# Antibody mutations at the surface of a *Pedobacter* thiol:disulfide interchange protein

Target, a thiol:disulfide interchange protein from *Pedobacter*: MHAKTSGIRFIANMLPVAIKQAKASKKYIFVDAYADWCGPCKLLKSSTFADLQVSTFFNSHFVNVAIDMEKGGGIALAEDWDIQAYPTLLILDSTGKVVFRSVGFLRPKELLEFGRQGLNR

Starting antibody Fv, numbered sequentially along each chain: VH: EVQLQQSGPELVKPGASVKISCKASGYTFTSFDMNWMKQSPEKSLEWIGEINPESGKTTDNQKFKAKATLTVDKSSSTAYMQLKSLTSEDSAVYYCARLDFGYWGQGTSVTVSS VL: DIVLTQSPASLAVSLGQRATISCRASESVLRKNADWVQWYQQKPGQPPKVLIYAVSKLESGVPARFSGSGSGTDFSLNIHPVEEDDIAMYFCQQWYKYTITFGGGTKLEIK

Predicted starting complex, target first:
Amino acid sequence: MHAKTSGIRFIANMLPVAIKQAKASKKYIFVDAYADWCGPCKLLKSSTFADLQVSTFFNSHFVNVAIDMEKGGGIALAEDWDIQAYPTLLILDSTGKVVFRSVGFLRPKELLEFGRQGLNR
Amino acid sequence: EVQLQQSGPELVKPGASVKISCKASGYTFTSFDMNWMKQSPEKSLEWIGEINPESGKTTDNQKFKAKATLTVDKSSSTAYMQLKSLTSEDSAVYYCARLDFGYWGQGTSVTVSS
Amino acid sequence: DIVLTQSPASLAVSLGQRATISCRASESVLRKNADWVQWYQQKPGQPPKVLIYAVSKLESGVPARFSGSGSGTDFSLNIHPVEEDDIAMYFCQQWYKYTITFGGGTKLEIK
């Protein structure tokens, strides 16, 4: 019996580390732009990001970073990205340029579609 | 299959305490916060609070802070709510529900005899 | 805290017609929290059952005759066409920051 597979593996808050890794691996970056108090953000972490198909796809195709938009360097990024609501899900190219975004909670199938569309940008 | 099984009905005297259990199965207990609700006869639902079962940290509705204490037992995948200093106004059906509110316990009726 | 005011408190609708239930929030639920208003159906002796989550998204297994809409402070649940199985209490619920509040409920009857 398999132990439950971990969800999407996120770099915590350090966008420059994510960009460096994305450049080295020639991958896009997936960003979870969240706040600690945000209920739907917690639900993403508990459900959608833990889904096996989602985590397999995102861990293989993206460098994943979760950034608290109300703490540390996240505050400036929230302004730069014009974050209007949580959660906001972003796809960046390997240079850190935003190429795709979606606002709000997504179920596993919706997030897989978002990721696939992001890779076409 | 996700299930939340609550403890049975309570008939208690004013001033007493009760402890309601909510046993979770069919999912990883520590992955979802657990919520508690009160539903009085002919009244709307009221949110009592939530507990993070991994850390034990709670977020309480201020109205219920002195009335209800939320705890968990990770080893039995069971959440608990203790209601203290009971009065007739505490007579209600109490529900546990997982964070997504798609899964609710069957409810626990508490009747405070006056 | 955000207060949710549901209207009407009671509603009688003929089979096949439209029922509309309103939920008004005392403050906008869109301020820095993406839309999260849920609608529930509760039949006697049962716990509430989610119909609609995130304002307008239909829960799995819920008939398409249920729909949700709204933004800011004004949200609604629509049932069209109303069927006999729809006799129940209906509640709205919001999730804003750390807190959760429910509307006062609407009783739907068939006349």

All structures and binding outcomes described here were computationally predicted rather than measured.

## Candidate 1

Light A34V/Y53E/W95V greatly reduced predicted binding relative to the starting design. Light A34 had hydrogen-bonded to the backbone of target Y86, light Y53 had contacted target F105 and R107, and light W95 had covered target G39 and P40. Losing two aromatic rings may have been costly, but no reliable pose emerged to confirm this.

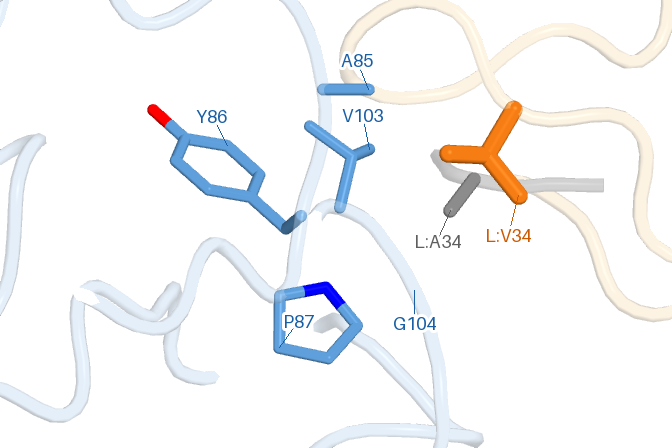
Light A34V overlaid on the earlier pose near target A85 and Y86, with the old side chain gray, the new one orange and target residues blue. In every panel, a dashed line is a polar contact in that particular model; the text goes by what most predictions agree on, which may be fewer bonds.

## Candidate 2

With heavy S31R/E54D and light K32R/A34V, predicted binding improved, giving a new running best. In CDR-L1, light R32 made a salt bridge to target E79 and a hydrogen bond to the target I83 backbone, plausibly through arginine's longer reach. Light V34 traded its backbone bond for hydrophobic packing against target W37, C38 and P40. Heavy R31 extended to target A50, while heavy D54 stayed clear of the interface.

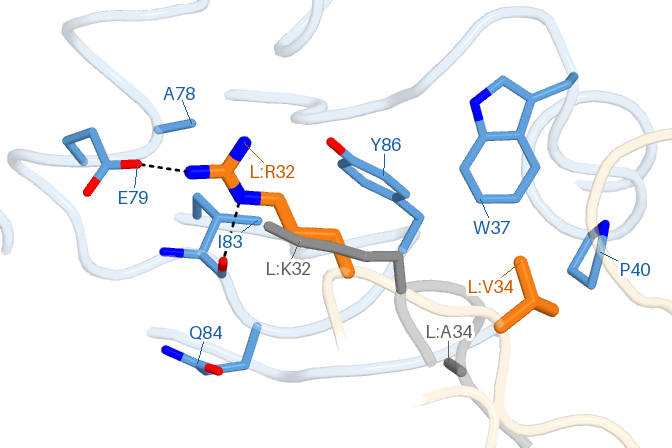
Light K32R/A34V with target W37, P40, E79 and I83.

## Candidate 3

Heavy D100N and light N33T/Y53V reduced predicted binding and were discarded. Heavy N100 still met target L43, and light T33 still bonded to the target Y86 backbone. Light V53, however, only grazed target R107, lacking the ring and hydroxyl that had engaged it and the neighboring target F105.

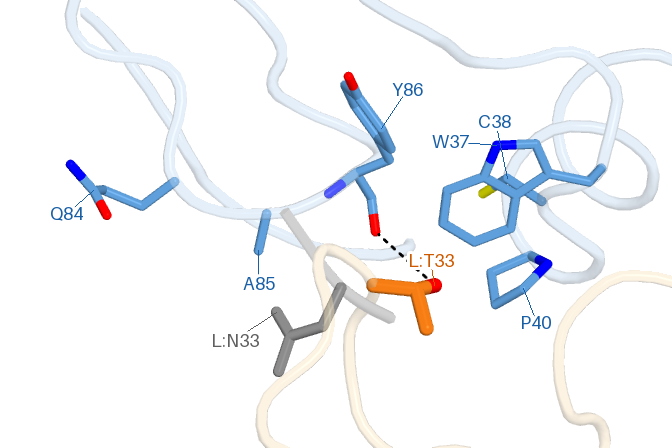
Light N33T beside target W37 and Y86.

## Candidate 4

Heavy L99Q and light D35Y improved predicted binding and entered the running best. In CDR-H3, glutamine gave up leucine's contact with target K42 but kept target L43 and hydrogen-bonded to target S46, suiting this partly polar helix. Light Y35, replacing an unengaged aspartate, packed against target V103 and G104 and paired backbones with target Y86. Light R31 also gained a salt bridge to target E79.

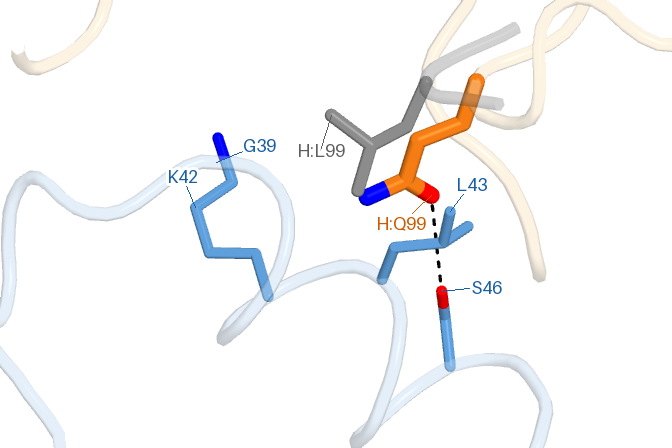
Heavy L99Q beside target K42, L43 and S46.

## Candidate 5

Predicted binding fell sharply with heavy R31S and light K97E. Heavy S31 lost the hydrogen bond to target S46, and the salt bridge from heavy D33 to target K42 disappeared. Light E97 lay against target W37 as lysine had, so the contacts did not reveal what the charge reversal contributed.

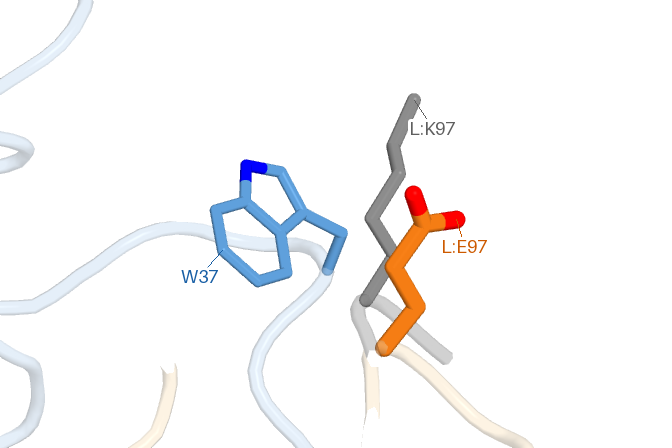
Light K97E against target W37.

## Candidate 6

Heavy F32Y and light R32K/Y35F/K57R, though chemically conservative, greatly reduced predicted binding. Light K32 lost arginine's bonds to target E79 and I83, light F35 no longer paired with target Y86, and heavy Y32 lost contact with target S46. New bonds from light R57 to target F105 and E110 apparently could not compensate.

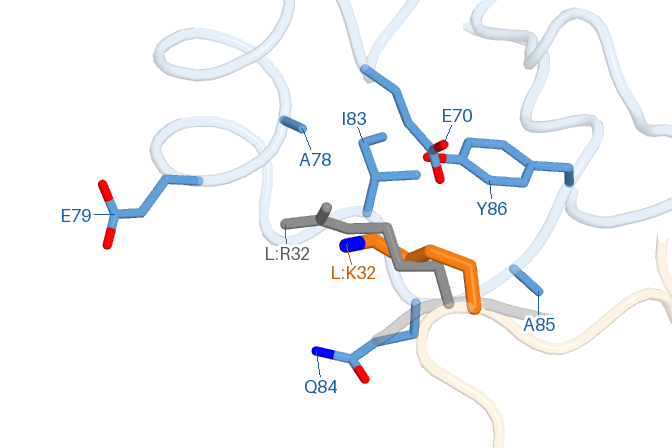
Light R32K near target E79, I83 and Y86.

## Candidate 7

Light L30W/R32S/E59D/S60E lowered predicted binding. Light S32 was too short to replace arginine's contacts, and both salt bridges to target E79 vanished, a likely cost. Light W30 met target A85 instead of W37. Light D59 preserved the salt bridge to target R107, which light E60 only brushed.

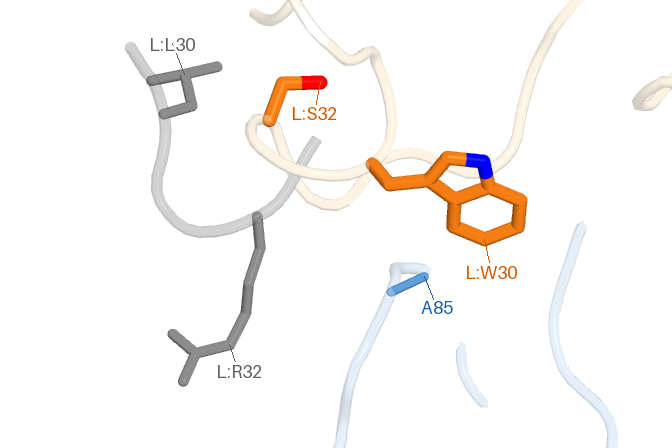
Light R32S/L30W near target A85, with the old binder overlaid on the new pose.

## Candidate 8

A large reduction in predicted binding followed heavy R31M and light N33I/W36Y. Heavy M31 lost the hydrogen bond to target S46, and light I33 exchanged its backbone bond with target Y86 for contact with target W37. Light Y36, smaller than tryptophan, still reached target P40 and F105 but no longer L43.

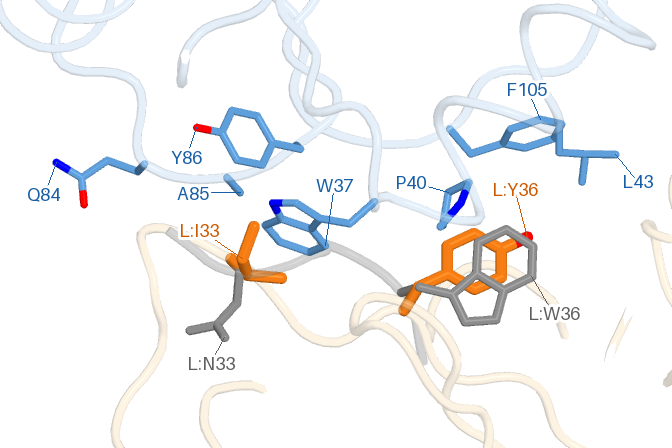
Light N33I/W36Y among target W37, P40, L43, Y86 and F105.

## Candidate 9

For light N33S/A54V/Y98F, predicted binding was improved, and all three mutations were carried forward. Light S33 bonded to the backbone of target Q84 as well as Y86, perhaps because a small side chain let the loops approach. Light V54 turned a glancing contact with target F105 into hydrophobic packing. Light F98 remained against target W37 and added a backbone bond to it.

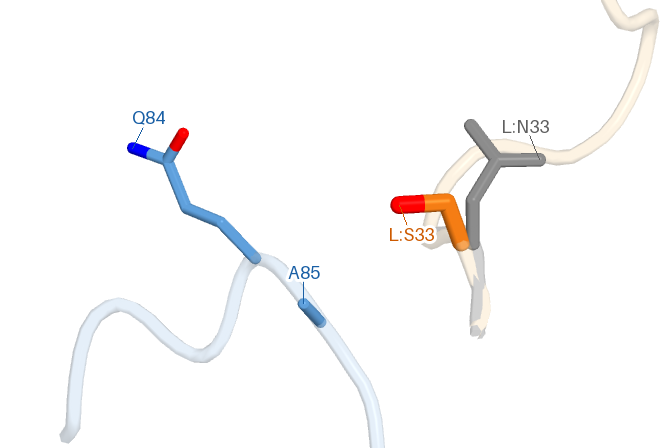
Light N33S beside target Q84 and A85.

## Candidate 10

Heavy R31H and light S33Y/W36I greatly reduced predicted binding, leaving no dependable pose. Heavy R31 had bonded to target S46. Tyrosine may have crowded the backbone pairing with target Q84 and Y86, while isoleucine probably could not span target P40, L43 and F105 as light W36 had.

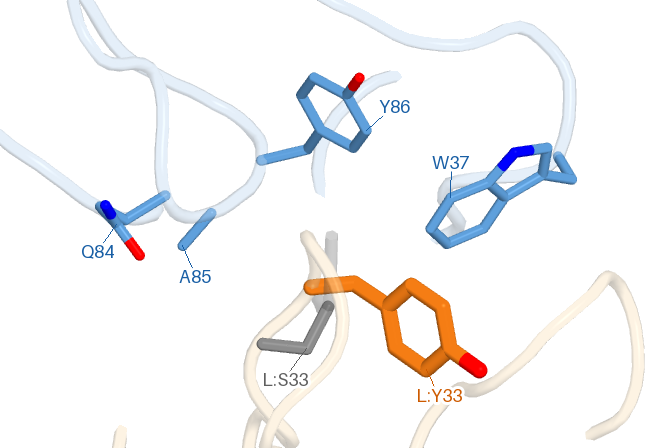
Light S33Y near target W37, Q84 and Y86.

## Candidate 11

Light W36V/W95T cut predicted binding severely, and the complex could not be modelled with confidence. Together, the tryptophans had covered target G39, P40, L43 and F105. Two short, branched side chains presumably left this nonpolar patch poorly filled.

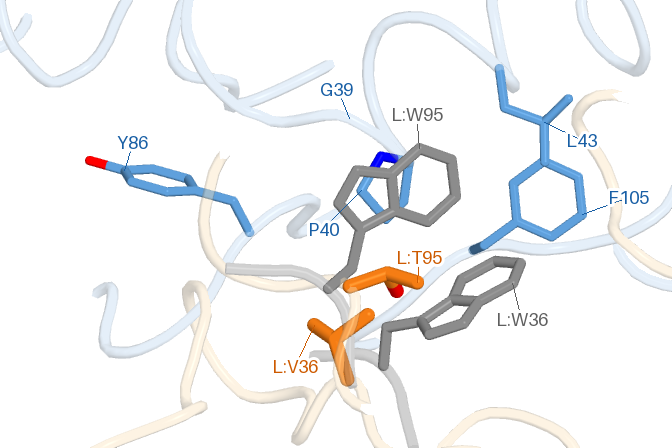
Light W36V/W95T overlaid on the earlier pose at target G39, P40, L43 and F105.

## Candidate 12

Under heavy T30V and light K57G, predicted binding dropped steeply, with no trustworthy pose. Heavy T30 had made no persistent contact, whereas light K57 had bonded to the target F105 backbone and formed a salt bridge with target E110. Loss of the lysine was therefore the likelier cause.

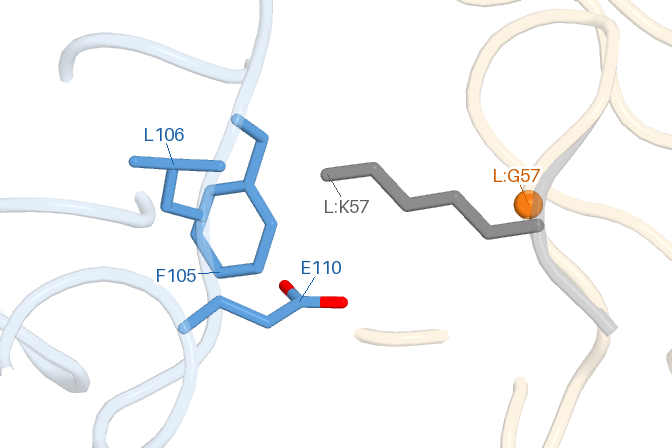
Light K57G overlaid on the earlier pose near target F105 and E110.

## Candidate 13

Heavy R31S/D33Y/G102A left predicted binding essentially unchanged, and the running best stood. Heavy S31 lost the bond to target S46, heavy Y33 replaced a salt bridge to target K42 with packing, and heavy A102 skimmed target R107. Neither polar contact appeared essential here, which cast suspicion on light K97E in candidate 5.

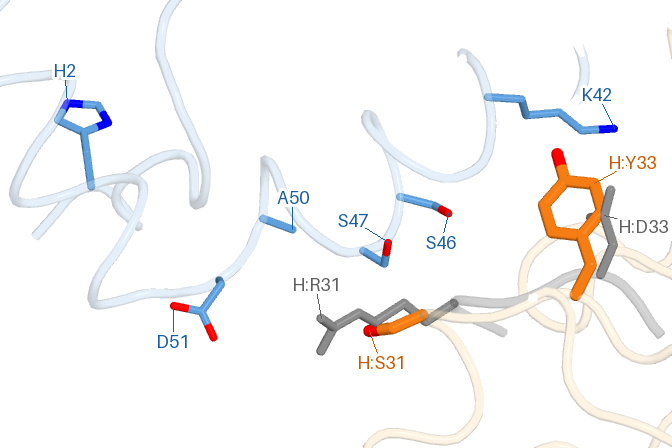
Heavy R31S/D33Y near target K42, S46 and S47.

## Candidate 14

Light R32H/S33R/E59P strongly reduced predicted binding. The orientation of the complex became uncertain, but the mutations removed the partners of two charged target residues, E79 and R107. They also placed a bulky arginine where light S33 had paired with the backbone of target Q84 and Y86.

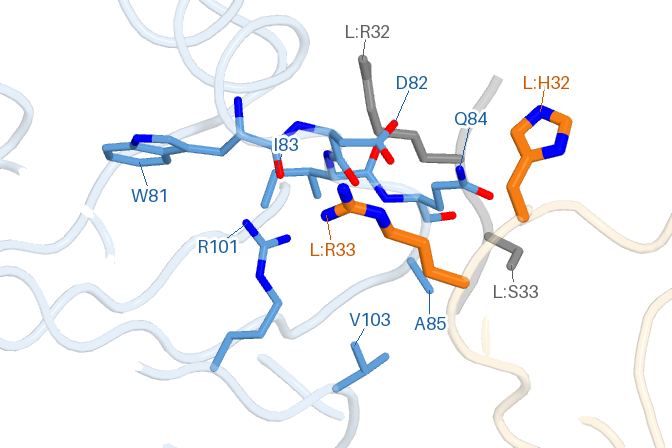
Light R32H/S33R overlaid on the earlier pose near target I83, Q84 and A85.

## Candidate 15

Predicted binding was much reduced by heavy F32Y and light Y53G. Heavy Y32 kept phenylalanine's contacts with target L43 and S47. Light G53 lost tyrosine's packing against target R107 and E110 and its hydrogen bond to the latter. That was the visible loss, although heavy F32Y had also accompanied the decline in candidate 6.

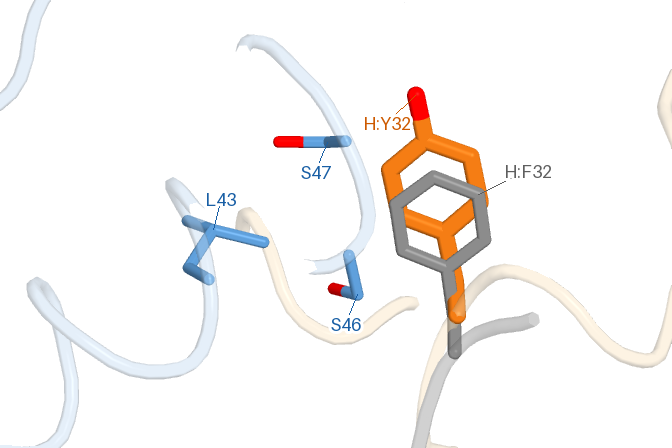
Heavy F32Y beside target L43, S46 and S47.

## Candidate 16

Heavy R31S and light R31S/V34H/F98G greatly reduced predicted binding. Light H34 retained valine's contacts, but light G98 kept only its backbone bond to target W37, and heavy S31 scarcely reached target S46. Both salt bridges to target E79 and the pairing of light Y35 with target Y86 disappeared, suggesting a loosened CDR-L1.

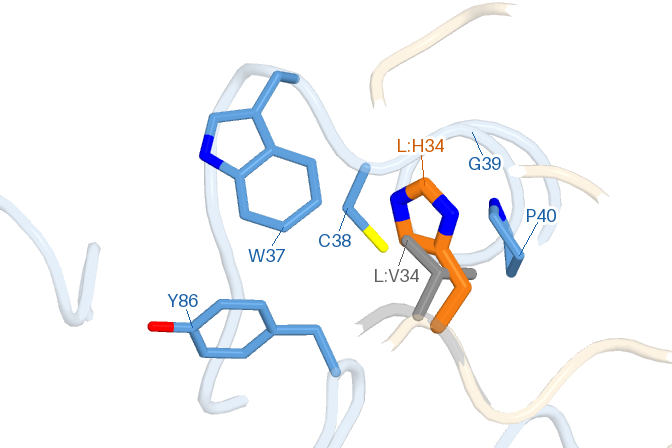
Light V34H against target W37, C38 and P40.

## What the predictions favored

The best design overall was candidate 9, which carried heavy S31R/E54D/L99Q and light K32R/N33S/A34V/D35Y/A54V/Y98F. Its interface was confidently modelled, and its predicted binding was greatly improved over the start.

Final sequence: VH: EVQLQQSGPELVKPGASVKISCKASGYTFTRFDMNWMKQSPEKSLEWIGEINPDSGKTTDNQKFKAKATLTVDKSSSTAYMQLKSLTSEDSAVYYCARQDFGYWGQGTSVTVSS VL: DIVLTQSPASLAVSLGQRATISCRASESVLRRSVYWVQWYQQKPGQPPKVLIYVVSKLESGVPARFSGSGSGTDFSLNIHPVEEDDIAMYFCQQWYKFTITFGGGTKLEIK

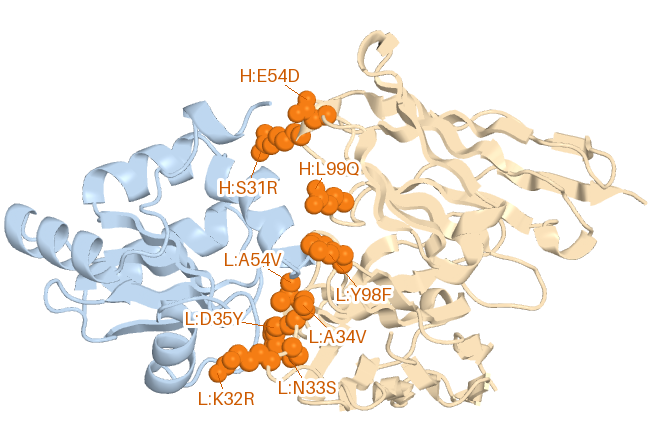
The final complex, with the target pale blue, the binder pale orange and mutated side chains as orange spheres.

Because mutations came in groups, preferences at single positions remained inferences. The light chain carried most of the interface. The predictions favored tryptophans at light 36 and 95 over target G39, P40, L43 and F105, with hydrophobic light V34 and F98 against target W37 and light V54 against target F105. They also favored small light S33 and aromatic light Y35 pairing with the backbone of the target Q84–Y86 loop.

Charged target residues were best met by complementary partners: light R31 and R32 for target E79, light K57 and Y53 for target E110, and an acidic light 59 for target R107. On the heavy chain, F32 and Q99 suited target L43, S46 and S47, and acidic residues faced target K42, although heavy 31 and 33 tolerated change in one combination.

The predictions argued against shrinking the contacting aromatics, placing bulk at light 33, replacing light R32, removing the positive charge at light 57 and, less certainly, making light 97 acidic.